Editing a helical minibinder against a Clp R domain

The target was a Clp R domain-containing protein from Chroococcaceae: MYERFTEEACRVIMLAEEEARRLGRTWIGTEHILLALIGQGSGTTTEVLNQLGVNLTETRIEVEKITGFSPGVTIDEIFEFTPKVMRVLELSAKEALQLGCNFISTEHLLLALIQEKESVAVRVLKSLGIELSQVRDQVLHKVKG

The starting design was an 80-residue minibinder: MKEKKLKKLIKKVKKNIKKLKKLKKKLKKNDDEEDEVKYVIVVAIIQFLLHKIDRILKDYDNPPVKKIAKKLKKEFKKLQ

A model of the two together, with the target as the first chain:
């Protein structure tokens, strides 16, 4: 990946493709970005989500419950982000610029993701009993502190 | 099938590199926040498309496409 995204943020996007493929999708949605943020296994965003009780196993179950699973579908290539993921990428860039950051980090992705309130990712977090304000506050605390 | 997908991906990479060149020129002339955001998004799209090309080429050897992809990666890197 390039100088606008951190290496971790690039890895999250690539992991999101793998999550979409696993679910039988030809596009990357917000739920796949969420799964990737949890599943990358290290860094501030994973730590915050884990501390708030968000784990990969339960989140995968909830994503499958909400979106369905398409077993037996052969996935060719994932060419596209959904419109909501495109907005998440736009918002993460705006967050990074407003904070004076040279790079878009996984923290900016997570902050942008929870702002997309009508997304599957937000629906999943709410279904798991997660307070989005707590996610925001803890991410901001770690970034600024 | 894989060759058709690779040609499609290459076409999309070329289209987005052209868009990135236009945005870079615009940003040199006028430092607009909306255009900076668009620039970052186009970078992300190109990187995602190049990753998909690399994954296909890992399992399907196509030297002509591999050569084109390498050239496009160099061109993309120069724009940053």
């Amino acid at each position: 990946m390039y100088e606008r995204f951190t290496e971790e943020a690039c890895r999250v996007i690539m992991l999101a493709e793998e999550e979409a493929r696993r679910l039988g999708r030809t596009w990357i949605g917000t739920e796949h970005i969420l799964l990737a943020l949890i599943g990358q296994g290290s860094g501030t965003t994973t730590e915050v989500l884990n501390q708030l009780g968000v784990n990969l196993t339960e989140t995968r179950i909830e994503v499958e419950k909400i979106t369905g699973f398409s077993p037996g579908v052969t996935i060719d290539e994932i060419f596209e982000f959904t419109p909501k993921v495109m907005r998440v990428l736009e918002l993460s860039a705006k967050e990074a610029l407003q904070l004076g950051c040279n790079f878009i980090s996984t923290e900016h992705l997570l902050l942008a993701l929870i702002q997309e309130k009508e997304s599957v990712a937000v629906r999943v977090l709410k279904s798991l009993g997660i307070e989005l304000s707590q996610v925001r506050d803890q991410v901001l605390h770690k970034v600024k502190g | 099938m894989k060759e058709k997908k690779l040609k499609k991906l290459i076409k999309k990479v070329k289209k987005n590199i052209k868009k990135l060149k236009k945005l870079k020129k615009k940003l040199k002339k006028n430092d607009d926040e909306e255009d900076e955001v668009k620039y970052v998004i186009v970078v992300a799209i190109i990187q995602f498309l190049l990753h998909k090309i690399d994954r296909i080429l890992k399992d399907y050897d196509n030297p002509p496409v591999k050569k084109i992809a390498k050239k496009l990666k160099k061109e993309f890197k120069k724009l940053q």

The site had a hydrophobic centre formed by target F5, I13, F81 and L89. Around it lay the target's N-terminal loop, a helix carrying E17, E18 and R21, and an acidic loop presenting I78 and F79. The binder laid helix 2 across the centre and rested helix 1 against the acidic loop. All structures and binding effects here were computed, not measured. Each candidate was made by editing the best design so far and was compared with it.

1. I41H ranked about the same as the start and was not kept. In helix 2, the isoleucine had packed against target L89 and E90. Histidine met target M86 instead, while binder I45 picked up target F81, so the gains may have offset the losses.

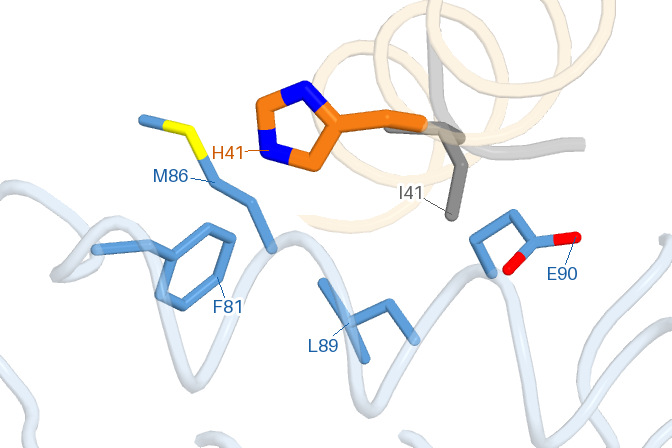
I41H, with the old side chain in gray, the new one in orange, and target F81, M86, L89 and E90 in blue. Each close-up shows one of several predicted models, with close polar atoms joined by dashes; the text follows the consensus of the predictions, so the two can differ.

2. R55Q left predicted binding about level and was set aside. This helix 2 arginine had formed a salt bridge with target E18 while sitting near the positive target R21. Glutamine only grazed target M14, and removing an attraction together with a repulsion may have cancelled out.

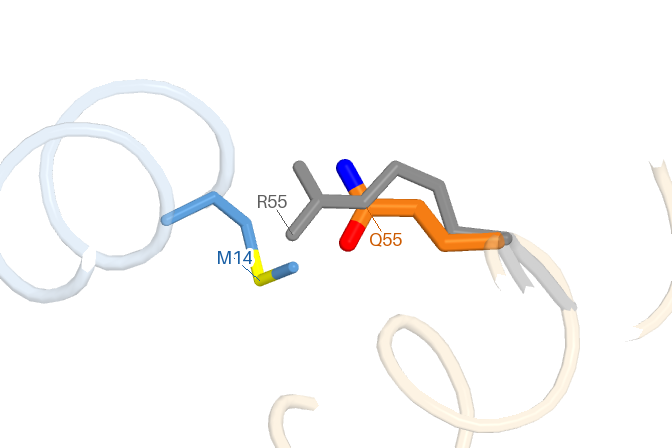
R55Q beside target M14, with the old binder laid onto the new pose.

3. K5R/Q80M made no real difference to the ranking and was dropped. In helix 1, position 5 moved from target E77 to D76 and came near the like charge of target R21. The binder's last residue exchanged target Y2 and E3 for R4.

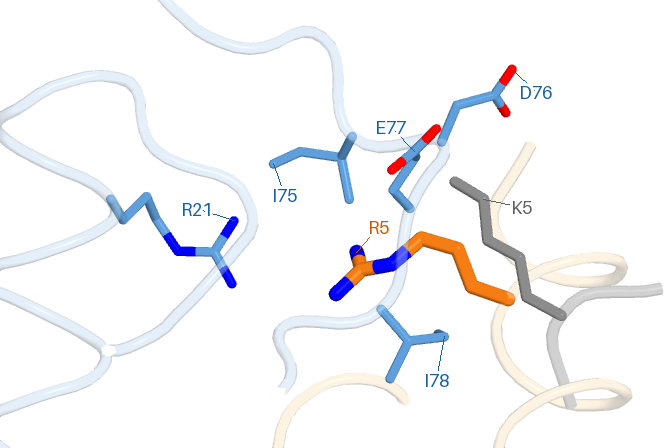
K5R with target R21, D76 and E77.

4. E36L/F48H was predicted to bind worse and was discarded. In helix 2, E36 had made no lasting contact, whereas F48 had nestled among target I13, E17, F79 and F81. The candidate could not be placed reliably on the target. Lost phenyl packing is a plausible cause, though the edits were not separated.

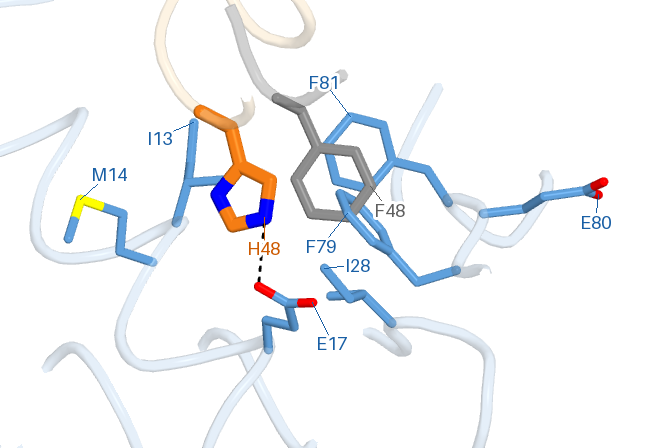
F48H among target I13, E17, F79 and F81.

5. K12I/F48E ranked far worse and was rejected. K12 in helix 1 had only brushed target F79, which puts more suspicion on position 48. No dependable binding arrangement emerged, but a carboxylate there would probably be unwelcome among hydrophobic side chains and next to target E17.

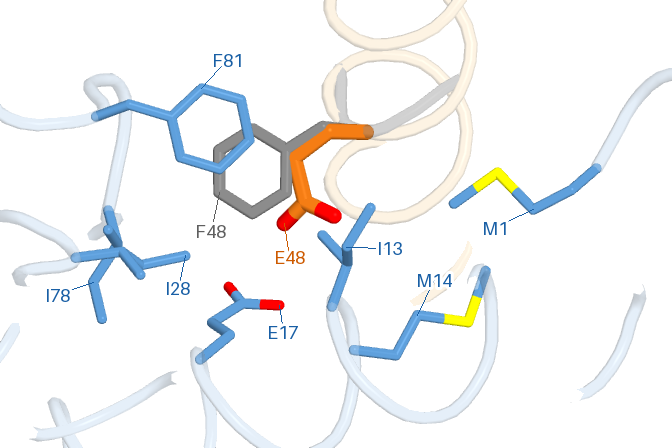
F48E laid onto the earlier design's pose, with target I13, E17, I28 and F81.

6. With F48W, predicted binding was essentially unchanged, and phenylalanine stayed. Tryptophan preserved the packing against target I13, F79 and F81, reached target I28 and hydrogen-bonded to target E17. The pocket apparently had room for a larger ring without rewarding it.

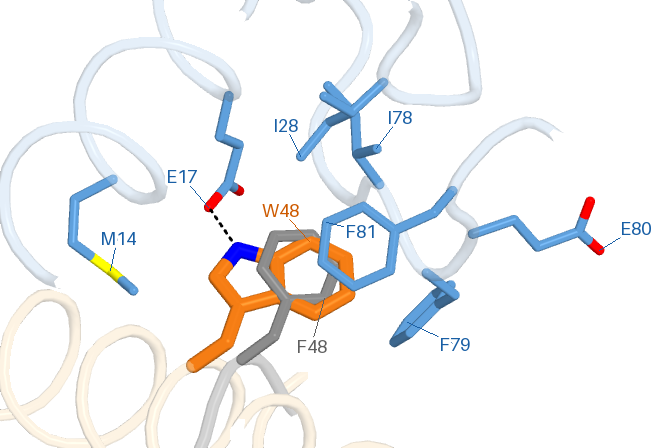
F48W with target E17, I28, F79 and F81.

7. H51I/Q80M ranked level with the best design so far and was not adopted. In helix 2, isoleucine retained the histidine's contact with target M14 and added target C10. The terminal methionine again left target Y2 and E3 for R4.

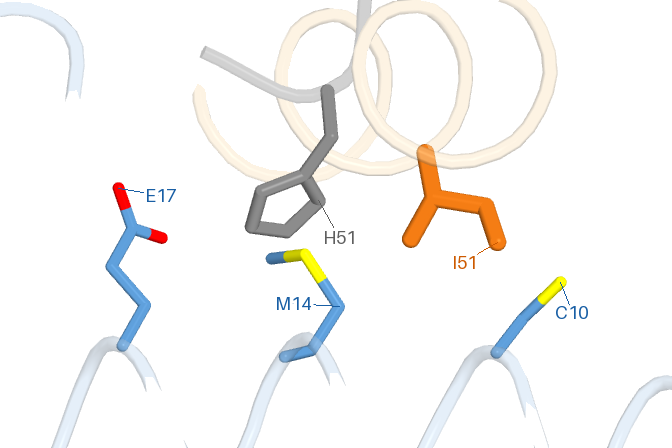
H51I near target C10, M14 and E17.

8. F48D/I56L was expected to be a much weaker binder and was discarded. I56 in helix 2 had no regular partner on the target, and the candidate's placement was too uncertain to read contacts from. As with glutamate, the likely problem was an acid replacing an aromatic ring near target E17, although I56L may have contributed.

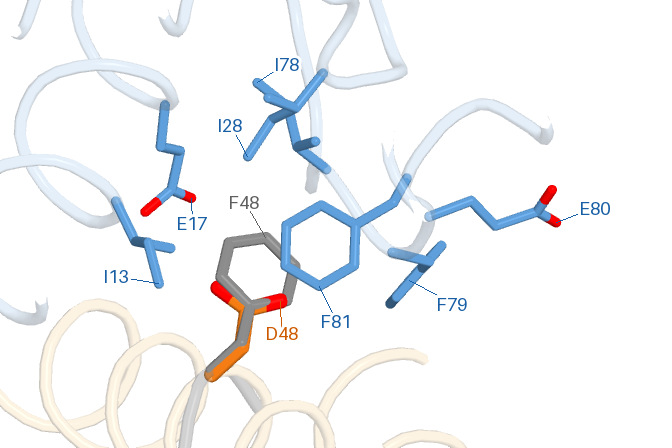
F48D laid onto the earlier design's pose, with target I13, E17, F79 and F81.

9. V37Y neither improved nor weakened the modelled interface appreciably, so valine stayed. This helix 2 residue had lain against target E90 and K94, and tyrosine kept only the E90 contact. Binder K8 and K12 gained contact with target I78, with no net benefit.

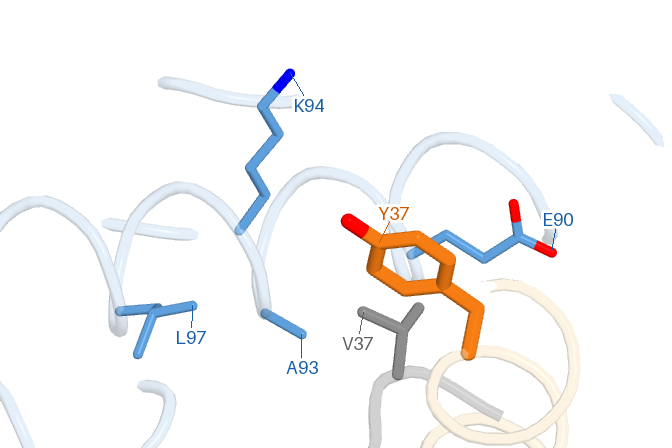
V37Y facing target E90, A93, K94 and L97.

10. F76M was predicted to bind better and became the best design so far. The helix 3 phenylalanine had made no consistent target contact, but methionine reached target Y2. Binder K8 and K12 gained target I78 and binder V40 gained target L97, while binder F48 lost target E17 and binder H51 lost target M14. The flexible side chain may have let the helices settle differently.

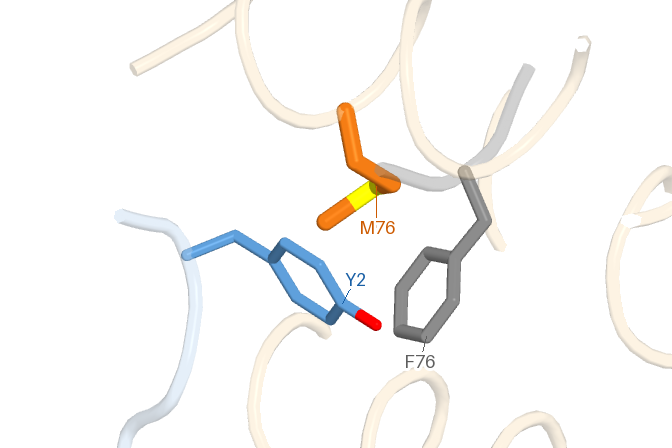
F76M beside target Y2.

11. L9I/K12R ranked about the same and was not carried forward. Both helix 1 positions switched from target I78 to F79, and the salt bridge from binder K12 to target E80 disappeared. The loop seemed to accept either arrangement.

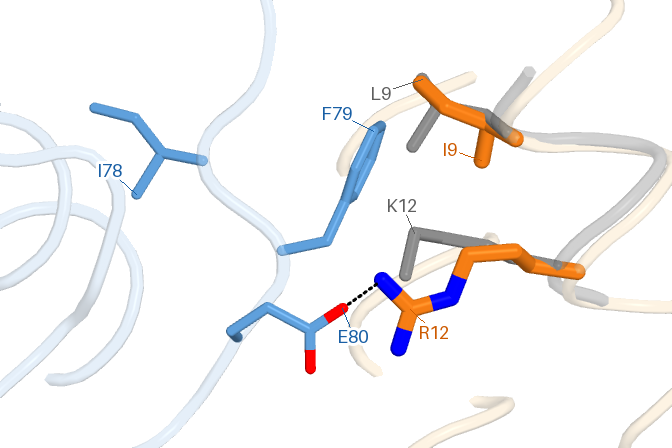
L9I/K12R against target I78, F79 and E80.

12. With A44L/F48K, the modelled interface improved, and both helix 2 edits were kept. Alanine had touched only target F5, whereas leucine spanned target F5, C10, I13 and L89. F48 had rested on target I13, M14 and F81. Lysine lay against target I28 and F81, formed a salt bridge with target E17 and hydrogen-bonded to the backbone of target F79. The binder also shifted on the target. Leucine plausibly took over the hydrophobic centre while lysine offered a long aliphatic stem and a charge suited to the acidic rim, but neither edit was tested alone.

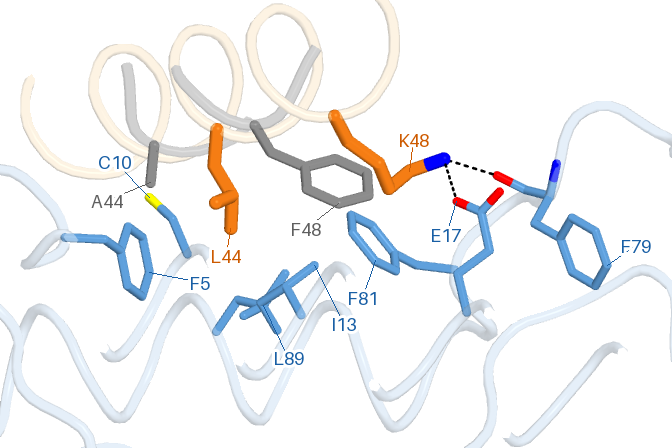
A44L/F48K with target F5, C10, I13, E17, F79, F81 and L89.

13. E33H ranked worse, and glutamate was retained. Both side chains, near the start of helix 2, lay against target L97, so the contacts do not explain the decline.

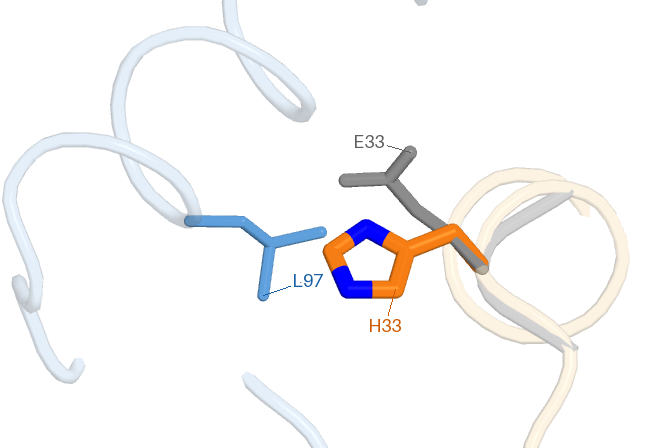
E33H next to target L97.

14. E34Q/Q47M was predicted to bind far worse and was rejected. Glutamine at 34 gave up a salt bridge with target K94, while position 47, also in helix 2, only skimmed the target before and after. Binder L44 lost target C10, and binder K48 lost target I28. The missing charge pair is a reasonable suspect, though the methionine cannot be cleared.

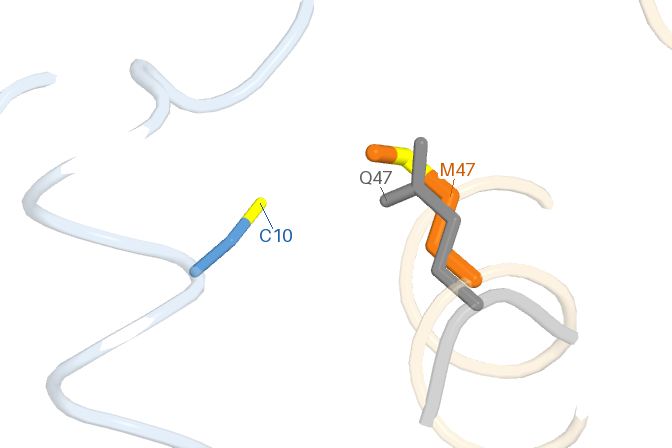
Q47M near target C10.

15. L49Y was expected to be a stronger binder and was carried forward. The helix 2 leucine had hardly reached target I78. Tyrosine packed against target I78 and E80 and hydrogen-bonded to the latter, suggesting that a ring with a polar tip suited this partly greasy, partly acidic loop. The gain came even though binder L44 lost target C10, and binder K48 lost target I28 and its salt bridge with target E17.

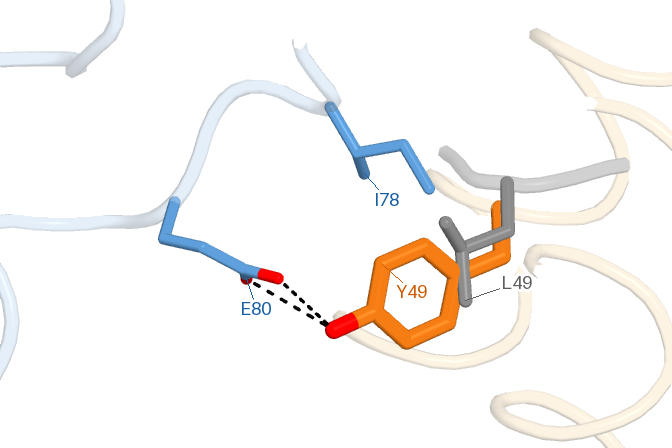
L49Y with target I78 and E80.

16. E36R/Y39F ranked better, and both helix 2 edits were adopted. Glutamate had made only glancing contact with target L97, whereas arginine lay against target Y2 and formed a salt bridge with target E3. Either ring at 39 contacted target Y2, and binder V40 gained target R4. The charge reversal looks the likelier contributor, but it was not isolated.

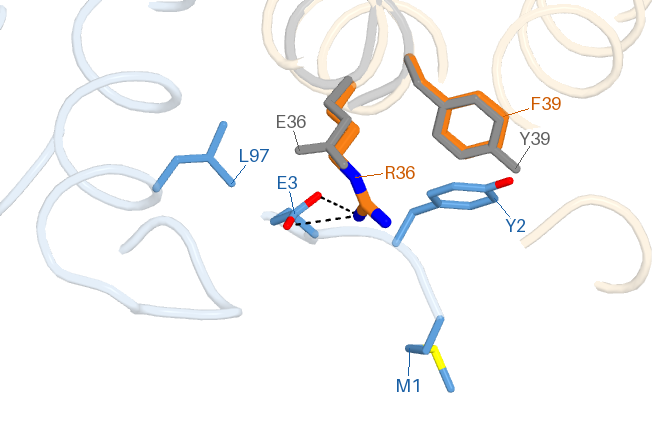
E36R/Y39F with target M1, Y2, E3 and L97.

17. With L9R/V40Y, the modelled interface deteriorated, and neither edit was kept. In helix 1, arginine preserved the contact with target I78 and added a hydrogen bond to the backbone of target E77. In helix 2, tyrosine held target R4, F5 and I104 but lost E3. Binder R36 lost its salt bridge with target E3, and binder K48 switched its own from target E80 to E17. The bulky ring may have disturbed the fit against the target's N-terminal loop, though L9R could share the blame.

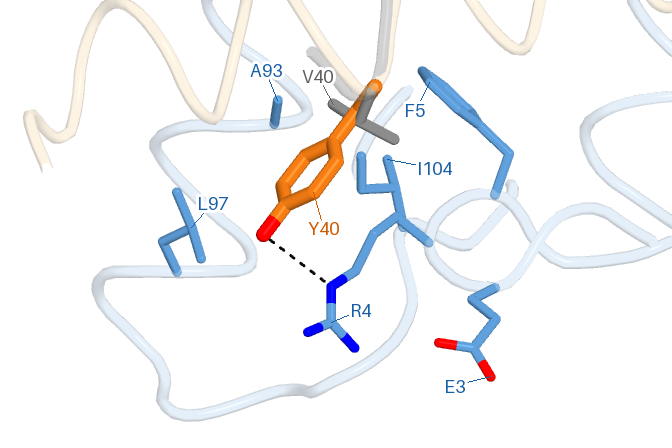
V40Y among target E3, R4, F5 and I104.

18. K52Q/R55K was predicted to bind about as well as the best design so far and was not kept. In helix 2, glutamine at 52 gave up a salt bridge with target E17 but avoided the like charge of target R21. It packed against target E17 and F79 and hydrogen-bonded to the latter's backbone. Lysine at 55, like arginine, paired with target E18 close to target R21.

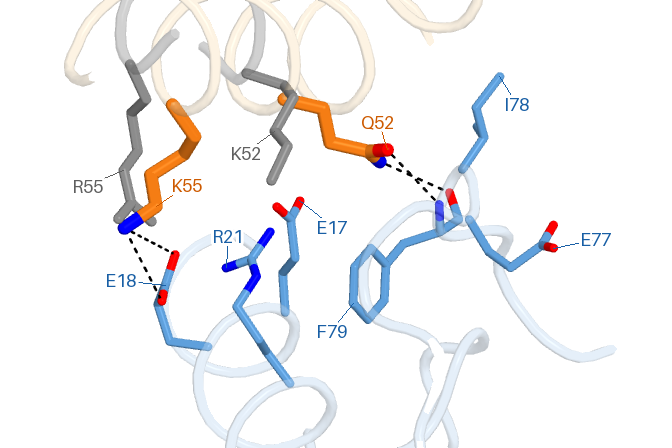
K52Q/R55K with target E17, E18, R21 and F79.

The best design overall was candidate 16, which carried E36R/Y39F/A44L/F48K/L49Y/F76M, ranked far better than the start and had a confidently predicted interface: MKEKKLKKLIKKVKKNIKKLKKLKKKLKKNDDEEDRVKFVIVVLIIQKYLHKIDRILKDYDNPPVKKIAKKLKKEMKKLQ

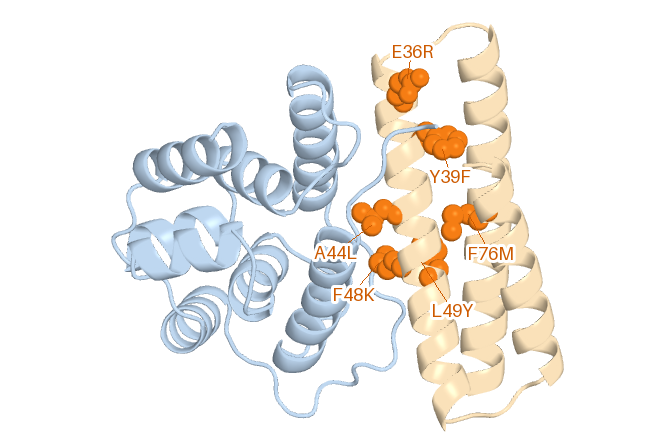
The final complex, with the target in pale blue, the binder in pale orange and the side chains that differ from the start as orange spheres.

For this target, the predictions favored a helix with an aliphatic central face: binder V37, V40, I41 and L44 covered the patch around target F5, I13, L89, A93 and I104. Position 48 accepted phenylalanine or tryptophan, and lysine there together with leucine at 44 ranked better than the original pair. Tyrosine at 49, facing target I78 and E80, helped on its own. So did methionine at 76, although its contact with target Y2 did not persist in the final model.

Around that centre, the favored design matched the target's charges, with binder R36 at target E3, binder K5 at target D76, and binder K12 and K48 at target E80. It also kept an aromatic ring at 39 against target Y2. The salt bridges from binder 52 and 55 seemed dispensable, perhaps because target R21 lay so close.

The predictions argued against histidine at 33 and, most strongly, against candidates with an acid at 48 or with E34Q/Q47M. Histidine at 48 and tyrosine at 40 also deserve caution. Apart from E33H, all of these warnings rest on paired edits.